# A nanobody against a bacterial YdhG-like protein

The target was a bacterial YdhG-like domain-containing protein, possibly one domain of a longer chain. The site was a patch of strands bordered by loops and helices, mixing aromatic, aliphatic and basic side chains.

Target sequence: MPTRQATKRLVKKTGPTRRAGAARPARPESIDEYLAAVPVDKRRALAKLRTQIRAAAPEATEGISYGVPTFKLEGRLLVSFGAAVAHCSLYGVNGTDATGAQLTELESYDTSGKGTVRFAADKPLPQALVTKLVKARIARLKKASGTTSRVNDVAAPRWRR

Starting nanobody: QVQLVESGGGSAQPGGSLRLSCAVSGSISDLFLMGWFRQAPGKQRELVARIASANGYTNYADSVKGRFTISRDNGWNTVYLQSNSLKPEDSAVYYCNVTDLFLRPGDPYDYWGQGTQVTVSS

Co-folded model of the target and the binder:
């Protein structure tokens, strides 16, 4: 389970910037909009991470998927990132490089063991580490593309927002 | 594996309320969505409400905004749908859903509950 509590105030009573039949807090439709709503220290750290991912995956496209900043490669989820209460997170990565070797650089960062690297706003991930994580993800995507599984959806079409 | 068990369905009068619950067990990744979909006879399954693990953002179908509220416990072991001001058009089978965004390369993985019937008298 994620350790991050949802920012419940975004749901309460009408949302932080809205209510009374007024619109709920605007859901960000771009990474720029997402980052504008993030506290300044995390905004700077995540803006750096965004640039680092672009450099590692120049052909990836970026946007908001499932409420979080997301990069896609050829339409498929590559990595996502975001702010939590106590840290920043990079999602969709594990502790190995593209060859399967362990990345010892991660020993100084909090990892979930479930595909997340967490970092403090004042301890950003080095570019070399981001590049290794992203390239390992790309390699896994390419390996899986010839055997893409359908989601386990017995009664409904796939949903996206 | 992940298991989802819905409860709290049943019959209501127009203007009434029901509280749906979904017990979530099993292992999921750190980035997921939990929510509720519904399907009326002869219709496609549609999103009702969803909440994101990453930031707690919620999303509601327009037809339920202001009437339904999605919530969950701190551990994400139970997700709820408080359904107020019920209308006959809310009658449907309601399904709990968990979408795990990074369980496998490239595509989200969806888990579904068995469904619970909600029937609002006309």
């Amino acid at each position: 389970m994620p350790t991050r509590q949802a920012t419940k105030r975004l749901v309460k009573k009408t949302g932080p910037t809205r209510r009374a039949g007024a619109a709920r807090p605007a859901r960000p439709e771009s990474i720029d909009e997402y980052l504008a709503a993030v506290p300044v220290d995390k905004r700077r750290a995540l803006a750096k991470l965004r640039t680092q991912i672009r450099a590692a995956a120049p052909e990836a496209t970026e946007g908001i998927s499932y409420g979080v900043p997301t990069f896609k490669l050829e339409g498929r989820l590559l990595v996502s990132f975001g702010a939590a209460v106590a840290h920043c997170s990079l999602y969709g990565v594990n502790g190995t490089d593209a060859t399967g070797a362990q990345l010892t650089e991660l020993e100084s960062y909090d990892t979930s063991g479930k595909g997340t690297v967490r970092f403090a706003a004042d301890k950003p991930l080095p570019q070399a580490l981001v590049t290794k994580l992203v390239k390992a993800r790309i390699a896994r995507l390419k390996k899986a593309s010839g055997t893409t599984s359908r989601v386990n959806d017995v009664a409904a079409p796939r949903w996206r927002r | 594996q992940v298991q989802l068990v819905e409860s709290g369905g049943g019959s209501a009068q127009p203007g009434g309320s029901l509280r749906l619950s979904c017990a979530v067990s099993g292992s999921i990744s750190d980035l997921f969505l939990m929510g509720w979909f519904r399907q009326a006879p002869g219709k496609q399954r549609e999103l009702v409400a969803r909440i994101a693990s990453a930031n707690g953002y919620t999303n509601y179908a327009d037809s339920v905004k202001g009437r339904f509220t999605i919530s969950r416990d701190n551990g994400w072991n139970t997700v709820y749908l408080q359904s107020n001001s019920l209308k006959p058009e809310d009658s449907a089978v309601y399904y709990c859903n968990v979408t795990d965004l990074f369980l496998r390369p490239g595509d989200p993985y969806d888990y579904w509950g068995q469904g619970t019937q909600v029937t609002v008298s006309s």

Residues are numbered sequentially along each chain, without an antibody scheme. All structures and binding effects were computed, and none was measured.

Initially, the binder's CDR1 lay against target Tyr91 and the Ser112–Thr116 segment, CDR2 reached Arg27 and Gly67, and CDR3 spanned Tyr66, the Leu77 strand and the Leu141 helix. Each trial was compared with the parent sequence, the best design up to that point.

## Trial 1: p.Ser29Tyr and p.Pro105Gln

Together, p.Ser29Tyr and p.Pro105Gln left predicted affinity about the same. Tyr29 in CDR1 settled against target Lys114 and Gly115, whereas serine had only grazed Lys114. In CDR3, Gln105 lost proline's packing on target Leu141 and Ala144 and its backbone hydrogen bond to Arg76. Gain and loss may have cancelled, and the parent sequence stayed.

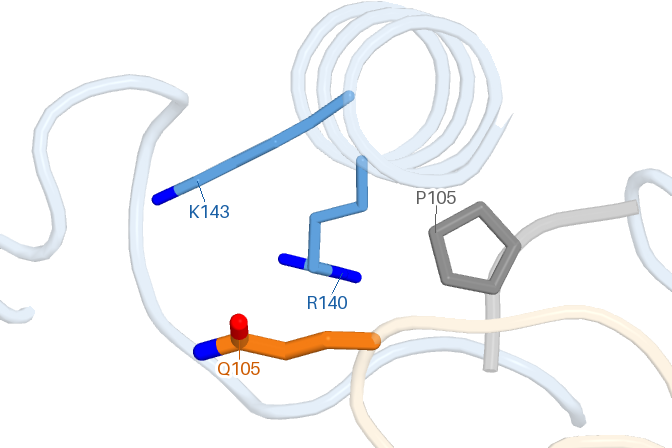
The p.Pro105Gln substitution near target Arg140 and Lys143, with the old binder overlaid on the new pose (old side chain gray, new orange, target blue). Dashes in these pictures mark polar contacts in a single prediction; the text counts only contacts that most of the models share.

## Trial 2: p.Ser53Phe and p.Gly56Glu

Predicted affinity decreased sharply with p.Ser53Phe and p.Gly56Glu, which were discarded. Neither original CDR2 residue had steadily touched the target, and the variant had no reliable pose. Adding bulk and replacing a flexible glycine may have distorted the loop.

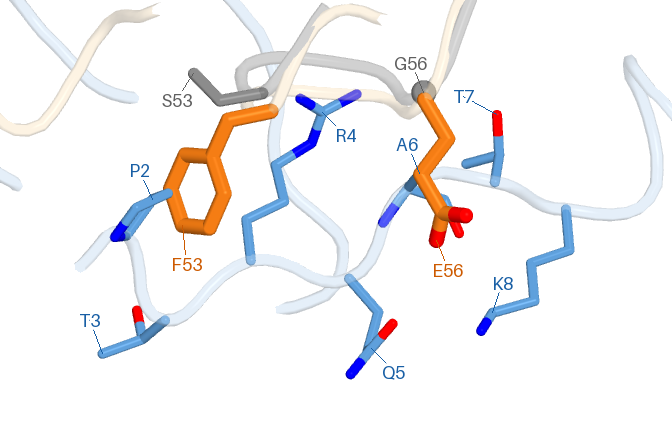
The p.Ser53Phe and p.Gly56Glu variant laid onto the earlier pose, with target Pro2 through Lys8.

## Trial 3: p.Gly56Glu and p.Leu101Ser

Combining p.Gly56Glu with p.Leu101Ser decreased predicted affinity, so neither was kept. Glu56 found no steady partner. Ser101 in CDR3 still met target Tyr66, but serine offers an aromatic ring much less nonpolar surface than leucine does. The pose shifted, drawing binder Pro105 off target Leu141. Either substitution could have been responsible.

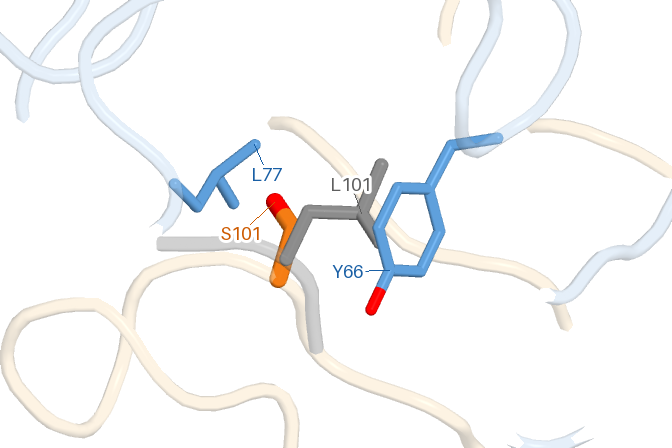
The p.Leu101Ser substitution beside target Tyr66 and Leu77.

## Trial 4: p.Ser53Lys and p.Arg104Val

The pair p.Ser53Lys and p.Arg104Val also decreased predicted affinity and was dropped. Neither new residue held the target, and Arg104 in CDR3 had only brushed target Arg137 and Val151. The cost was probably indirect: as the binder moved, its Asp30 lost a hydrogen bond to target Ser112, and its Pro105 left Leu141 and Ala144.

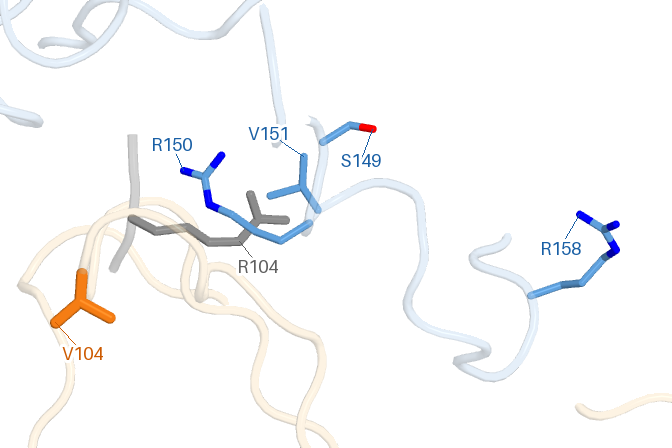
The p.Arg104Val substitution with target Ser149, Arg150, Val151 and Arg158.

## Trial 5: p.Asp30Ser and p.Leu31Gly

With p.Asp30Ser and p.Leu31Gly, predicted affinity decreased greatly, and the parent sequence stood. Binder Asp30 had hydrogen-bonded to target Ser112 and Thr116, while Leu31 had rested on Tyr91. No dependable pose emerged. Removing a carboxylate and a hydrophobic side chain together plausibly unseated CDR1.

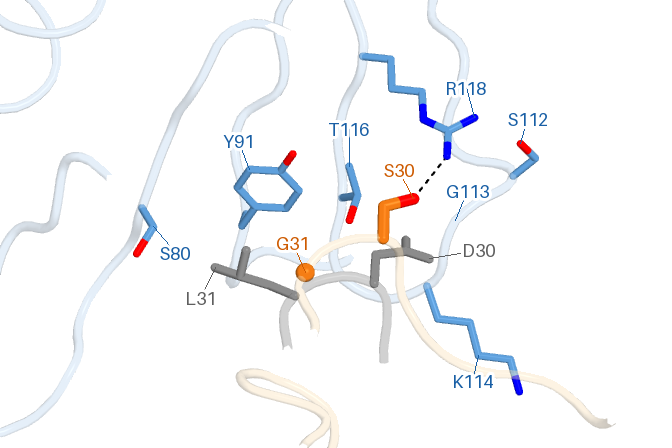
The p.Asp30Ser and p.Leu31Gly substitutions near target Tyr91, Ser112, Lys114 and Thr116.

## Trial 6: p.Phe102Gln and p.Gly106Tyr

A decrease in predicted affinity followed p.Phe102Gln and p.Gly106Tyr, and both were set aside. Binder Phe102 had nestled among target Leu77, Val79, Ser80, Tyr91, Gly92 and Arg137. Glutamine kept only Tyr91 and Gly92, hydrogen-bonding to the latter's backbone. Tyr106 reached target Arg150 but lacked glycine's backbone bond with Leu77. A polar amide may have suited this largely nonpolar pocket poorly, though its effect was not isolated.

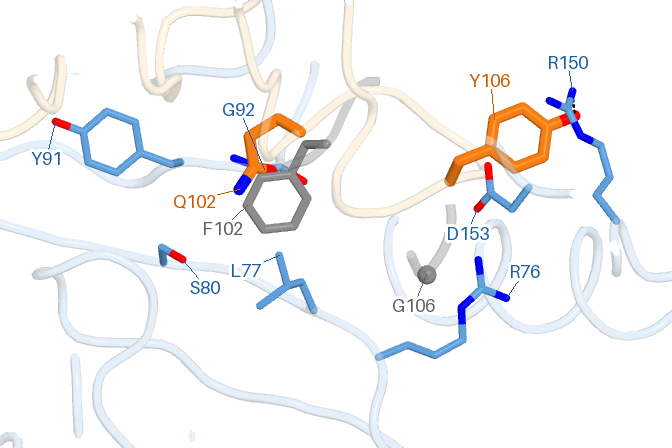
The p.Phe102Gln and p.Gly106Tyr substitutions with target Leu77, Tyr91, Gly92 and Arg150.

## Trial 7: p.Leu33Met

On its own, p.Leu33Met made no appreciable difference to predicted affinity and was not adopted. Despite a shift in pose, this CDR1 methionine lay against target Tyr66 as leucine had, suggesting that the ring accepted either hydrophobic partner.

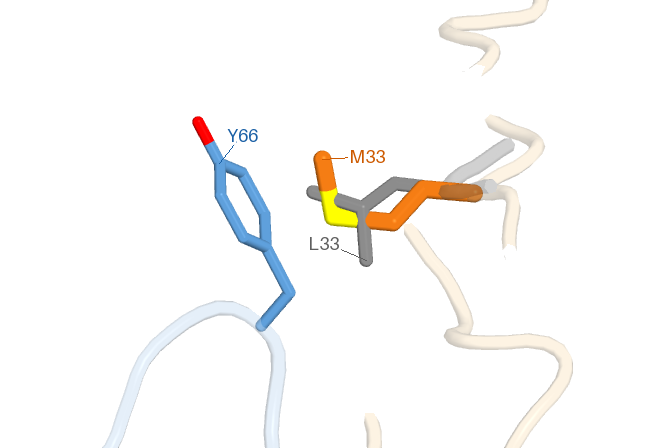
The p.Leu33Met substitution beside target Tyr66.

## Trial 8: p.Ala52Leu and p.Asn55Phe

Predicted affinity increased with p.Ala52Leu and p.Asn55Phe, and this variant became the parent sequence. In CDR2, Ala52 had scarcely reached target Tyr66, whereas leucine packed against Val68. Phe55 traded asparagine's hydrogen bond to the target Gly67 backbone for contact with Ala84 in an adjusted pose. Burying more nonpolar surface probably outweighed the lost bond, although the credit belonged to the pair.

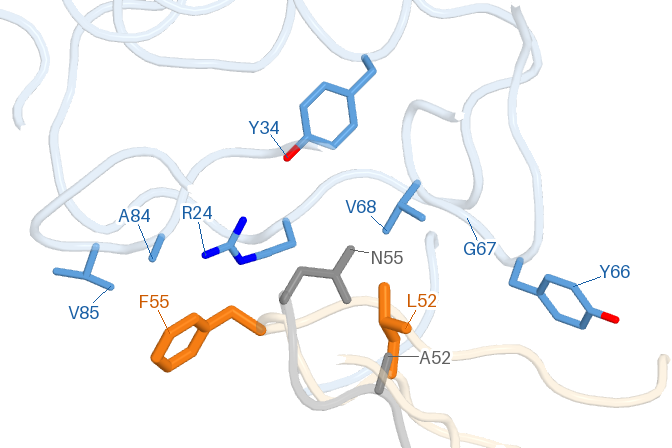
The p.Ala52Leu and p.Asn55Phe substitutions with target Tyr34, Tyr66, Gly67, Val68 and Ala84.

## Trial 9: p.Phe102Leu

The substitution p.Phe102Leu left predicted affinity essentially unchanged, so phenylalanine stayed. Leucine retained target Tyr91 and Gly92 and added Gly115, but no longer reached the Leu77–Ser80 strand or Arg137. Binder Gly106 lost its backbone bond with target Leu77, while binder Asp30 gained one with Lys114. A smaller hydrophobe was apparently tolerated through this repositioning.

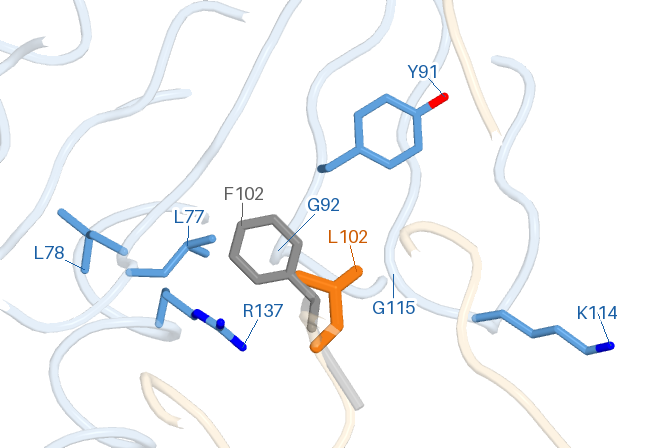
The p.Phe102Leu substitution among target Leu77, Tyr91, Gly92, Gly115 and Arg137.

## Trial 10: p.Pro105Ile

Introducing p.Pro105Ile increased predicted affinity, and it was carried forward. Isoleucine kept proline's contacts with target Leu141 and Ala144 and added Arg140, though the backbone bond to Arg76 was not seen here. Nearby, binder Leu101 gained target Leu77, and Phe102 exchanged Arg137 for Leu78. The branched side chain probably covered the helix better, and removing proline's constraint may have helped CDR3 settle.

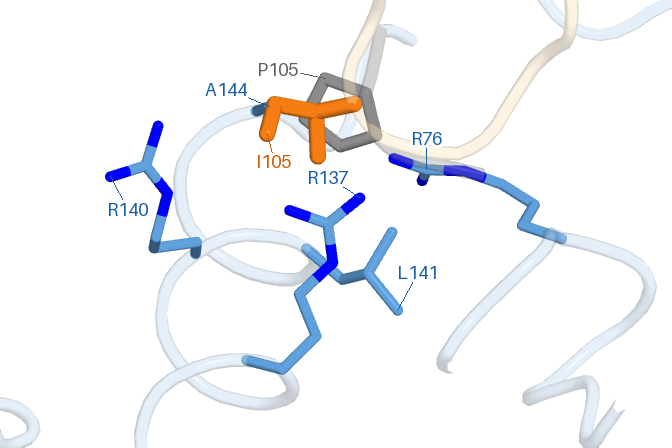
The p.Pro105Ile substitution with target Arg76, Arg137, Arg140, Leu141 and Ala144.

## Trial 11: p.Leu31Met and p.Ile105Pro

Making p.Leu31Met alongside p.Ile105Pro decreased predicted affinity steeply, and the parent sequence was retained. Met31 touched target Val68 and Tyr91, as leucine had. Pro105 kept the helix contacts and bonded to Arg76, but binder Phe102 lost target Leu78. Undoing the isoleucine probably contributed, although the contacts did not explain so large a fall.

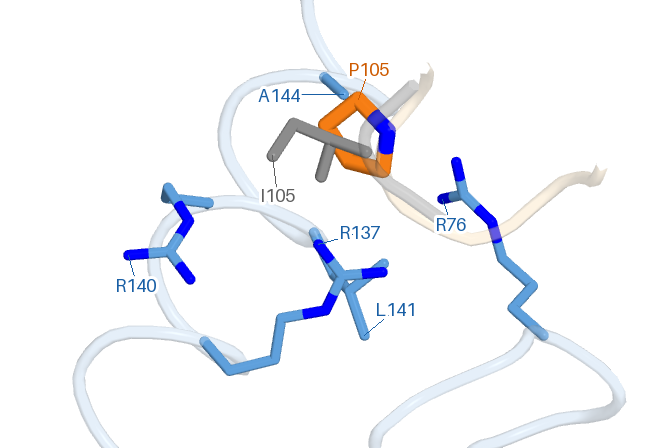
The p.Ile105Pro substitution with target Arg76, Arg137, Arg140, Leu141 and Ala144.

## Trial 12: p.Phe55Val and p.Leu101Glu

A large decrease in predicted affinity came with p.Phe55Val and p.Leu101Glu, and neither was retained. In the parent sequence, Phe55 lay against target Tyr34 and Ala83, and Leu101 against Tyr66 and Leu77. The variant could not be placed with confidence. Valine's shorter reach, the cost of burying a carboxylate, or both could account for this.

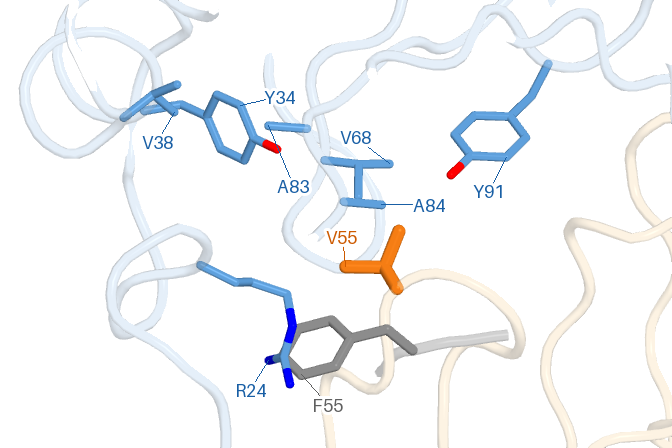
The p.Phe55Val substitution near target Tyr34, Val68, Ala83 and Ala84.

## Trial 13: p.Thr99Ile

Predicted affinity held steady with p.Thr99Ile, so the parent sequence did not change. This CDR3 isoleucine packed against target Tyr66, which threonine had only skimmed, and binder Phe55 picked up Arg24. With binder Leu33 and Leu101 already on that tyrosine, further coverage perhaps added little.

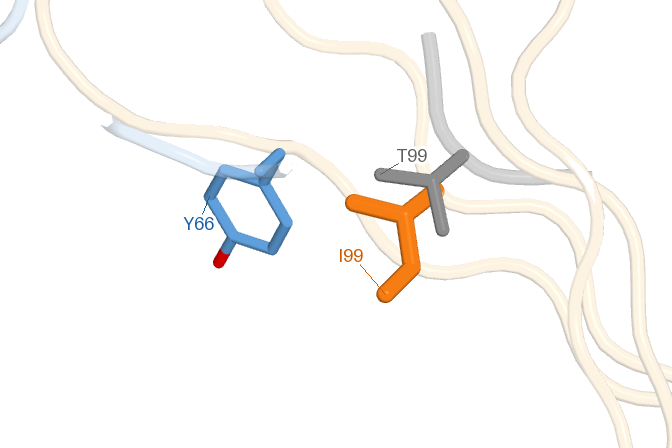
The p.Thr99Ile substitution beside target Tyr66.

## Trial 14: p.Leu101Val and p.Ile105Leu

Jointly, p.Leu101Val and p.Ile105Leu had little effect on predicted affinity and were not kept. Val101 held target Tyr66 but lost Leu77. Leu105 moved from target Leu141 and Ala144 toward Gly92 and Asn94, retaining Arg140 and making a backbone hydrogen bond to Arg137. Binder Asp30 gained a salt bridge with target Arg118. These aliphatic swaps seemed to yield a different but comparable fit.

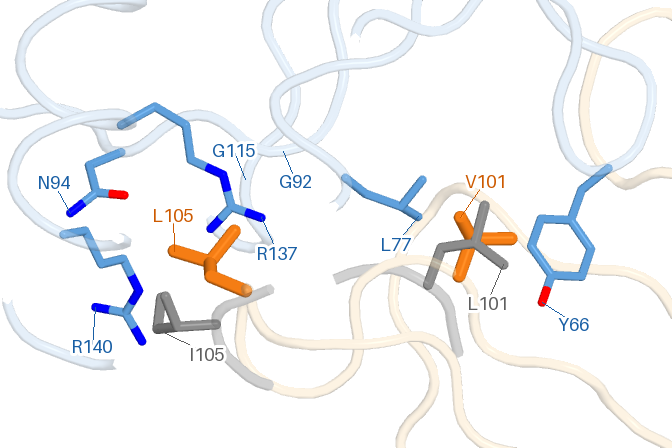
The p.Leu101Val and p.Ile105Leu substitutions with target Tyr66, Leu77, Gly92, Asn94, Arg137 and Arg140.

## Trial 15: p.Leu31Ile and p.Tyr57Arg

Predicted affinity decreased under p.Leu31Ile and p.Tyr57Arg, which were left behind. Ile31 preserved leucine's contacts with target Val68 and Tyr91. In CDR2, Tyr57 had packed against target Ala26 and Arg27, whereas arginine only grazed that loop. Replacing a ring with a positive charge near Arg27 was the likelier cause, though isoleucine could not be excluded.

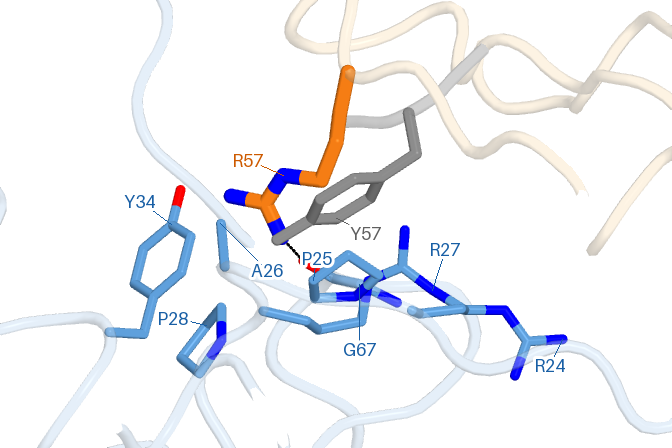
The p.Tyr57Arg substitution near target Arg24, Ala26, Arg27, Pro28 and Gly67.

## Trial 16: p.Ala54Val and p.Thr99Ile

Pairing p.Ala54Val with p.Thr99Ile increased predicted affinity, and both were kept. Ile99 again met target Tyr66, while Val54 in CDR2 touched Tyr91 only lightly, like alanine. Binder Phe55 gained target Pro69, and Asp30 lost Tyr91. Since p.Thr99Ile alone had been neutral in the same parent sequence, valine seemed to make the difference, independently or with isoleucine. Its own contacts did not show why, but it may have repositioned neighboring Phe55.

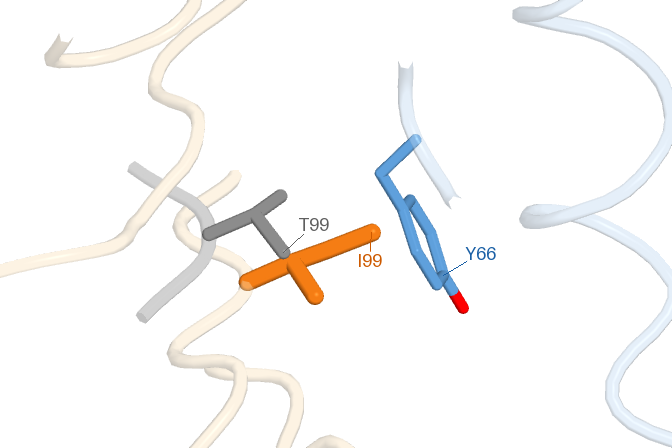
The p.Thr99Ile substitution against target Tyr66 in the double variant.

## The resulting design

The best design came from trial 16 and carried p.Ala52Leu, p.Ala54Val, p.Asn55Phe, p.Thr99Ile and p.Pro105Ile. Its predicted affinity was far higher than the starting nanobody's, and its interface was modelled with confidence.

Final nanobody: QVQLVESGGGSAQPGGSLRLSCAVSGSISDLFLMGWFRQAPGKQRELVARILSVFGYTNYADSVKGRFTISRDNGWNTVYLQSNSLKPEDSAVYYCNVIDLFLRIGDPYDYWGQGTQVTVSS

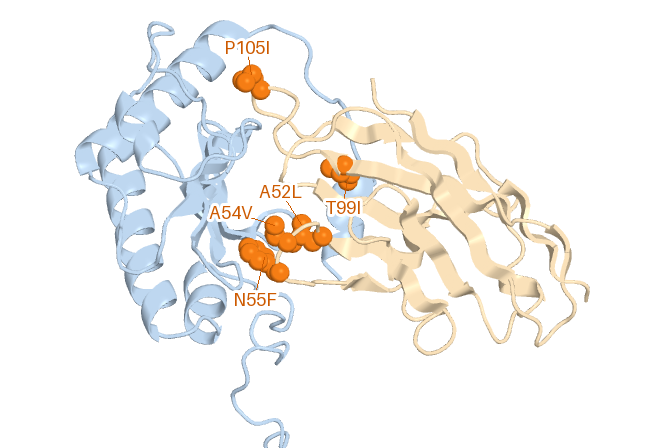
The whole final complex, with the target pale blue, the binder pale orange and side chains that differ from the start as orange spheres.

## What this target wants from a binder

The predictions favored broad hydrophobic coverage with a polar anchor in CDR1. There, binder Asp30 hydrogen-bonded to target Ser112 and Thr116, beside Leu31 on Val68 and Tyr91. In CDR2, the favored combination placed Leu52 on target Val68, Phe55 among Tyr34, Val68, Pro69, Gly82 and Ala83, and Tyr57 against Pro28 and Gly67, with Val54 alongside.

Target Tyr66 suited nonpolar partners at binder positions 33, 99, 101 and 108. The pocket between the target's Leu77 strand and Tyr91 accepted phenylalanine or leucine at binder position 102. Against the target's Arg140–Ala144 helix, isoleucine was preferred to proline at binder position 105, while binder Gly106 paired with the Leu77 backbone.

The predictions argued against polar or charged residues at binder positions 101 and 102, stripping back Asp30 and Leu31, shrinking Phe55, arginine at 57, and larger side chains at 53 and 56, even though those last positions made no steady contact. Each of these cautions came from paired substitutions, so the individual costs remained uncertain.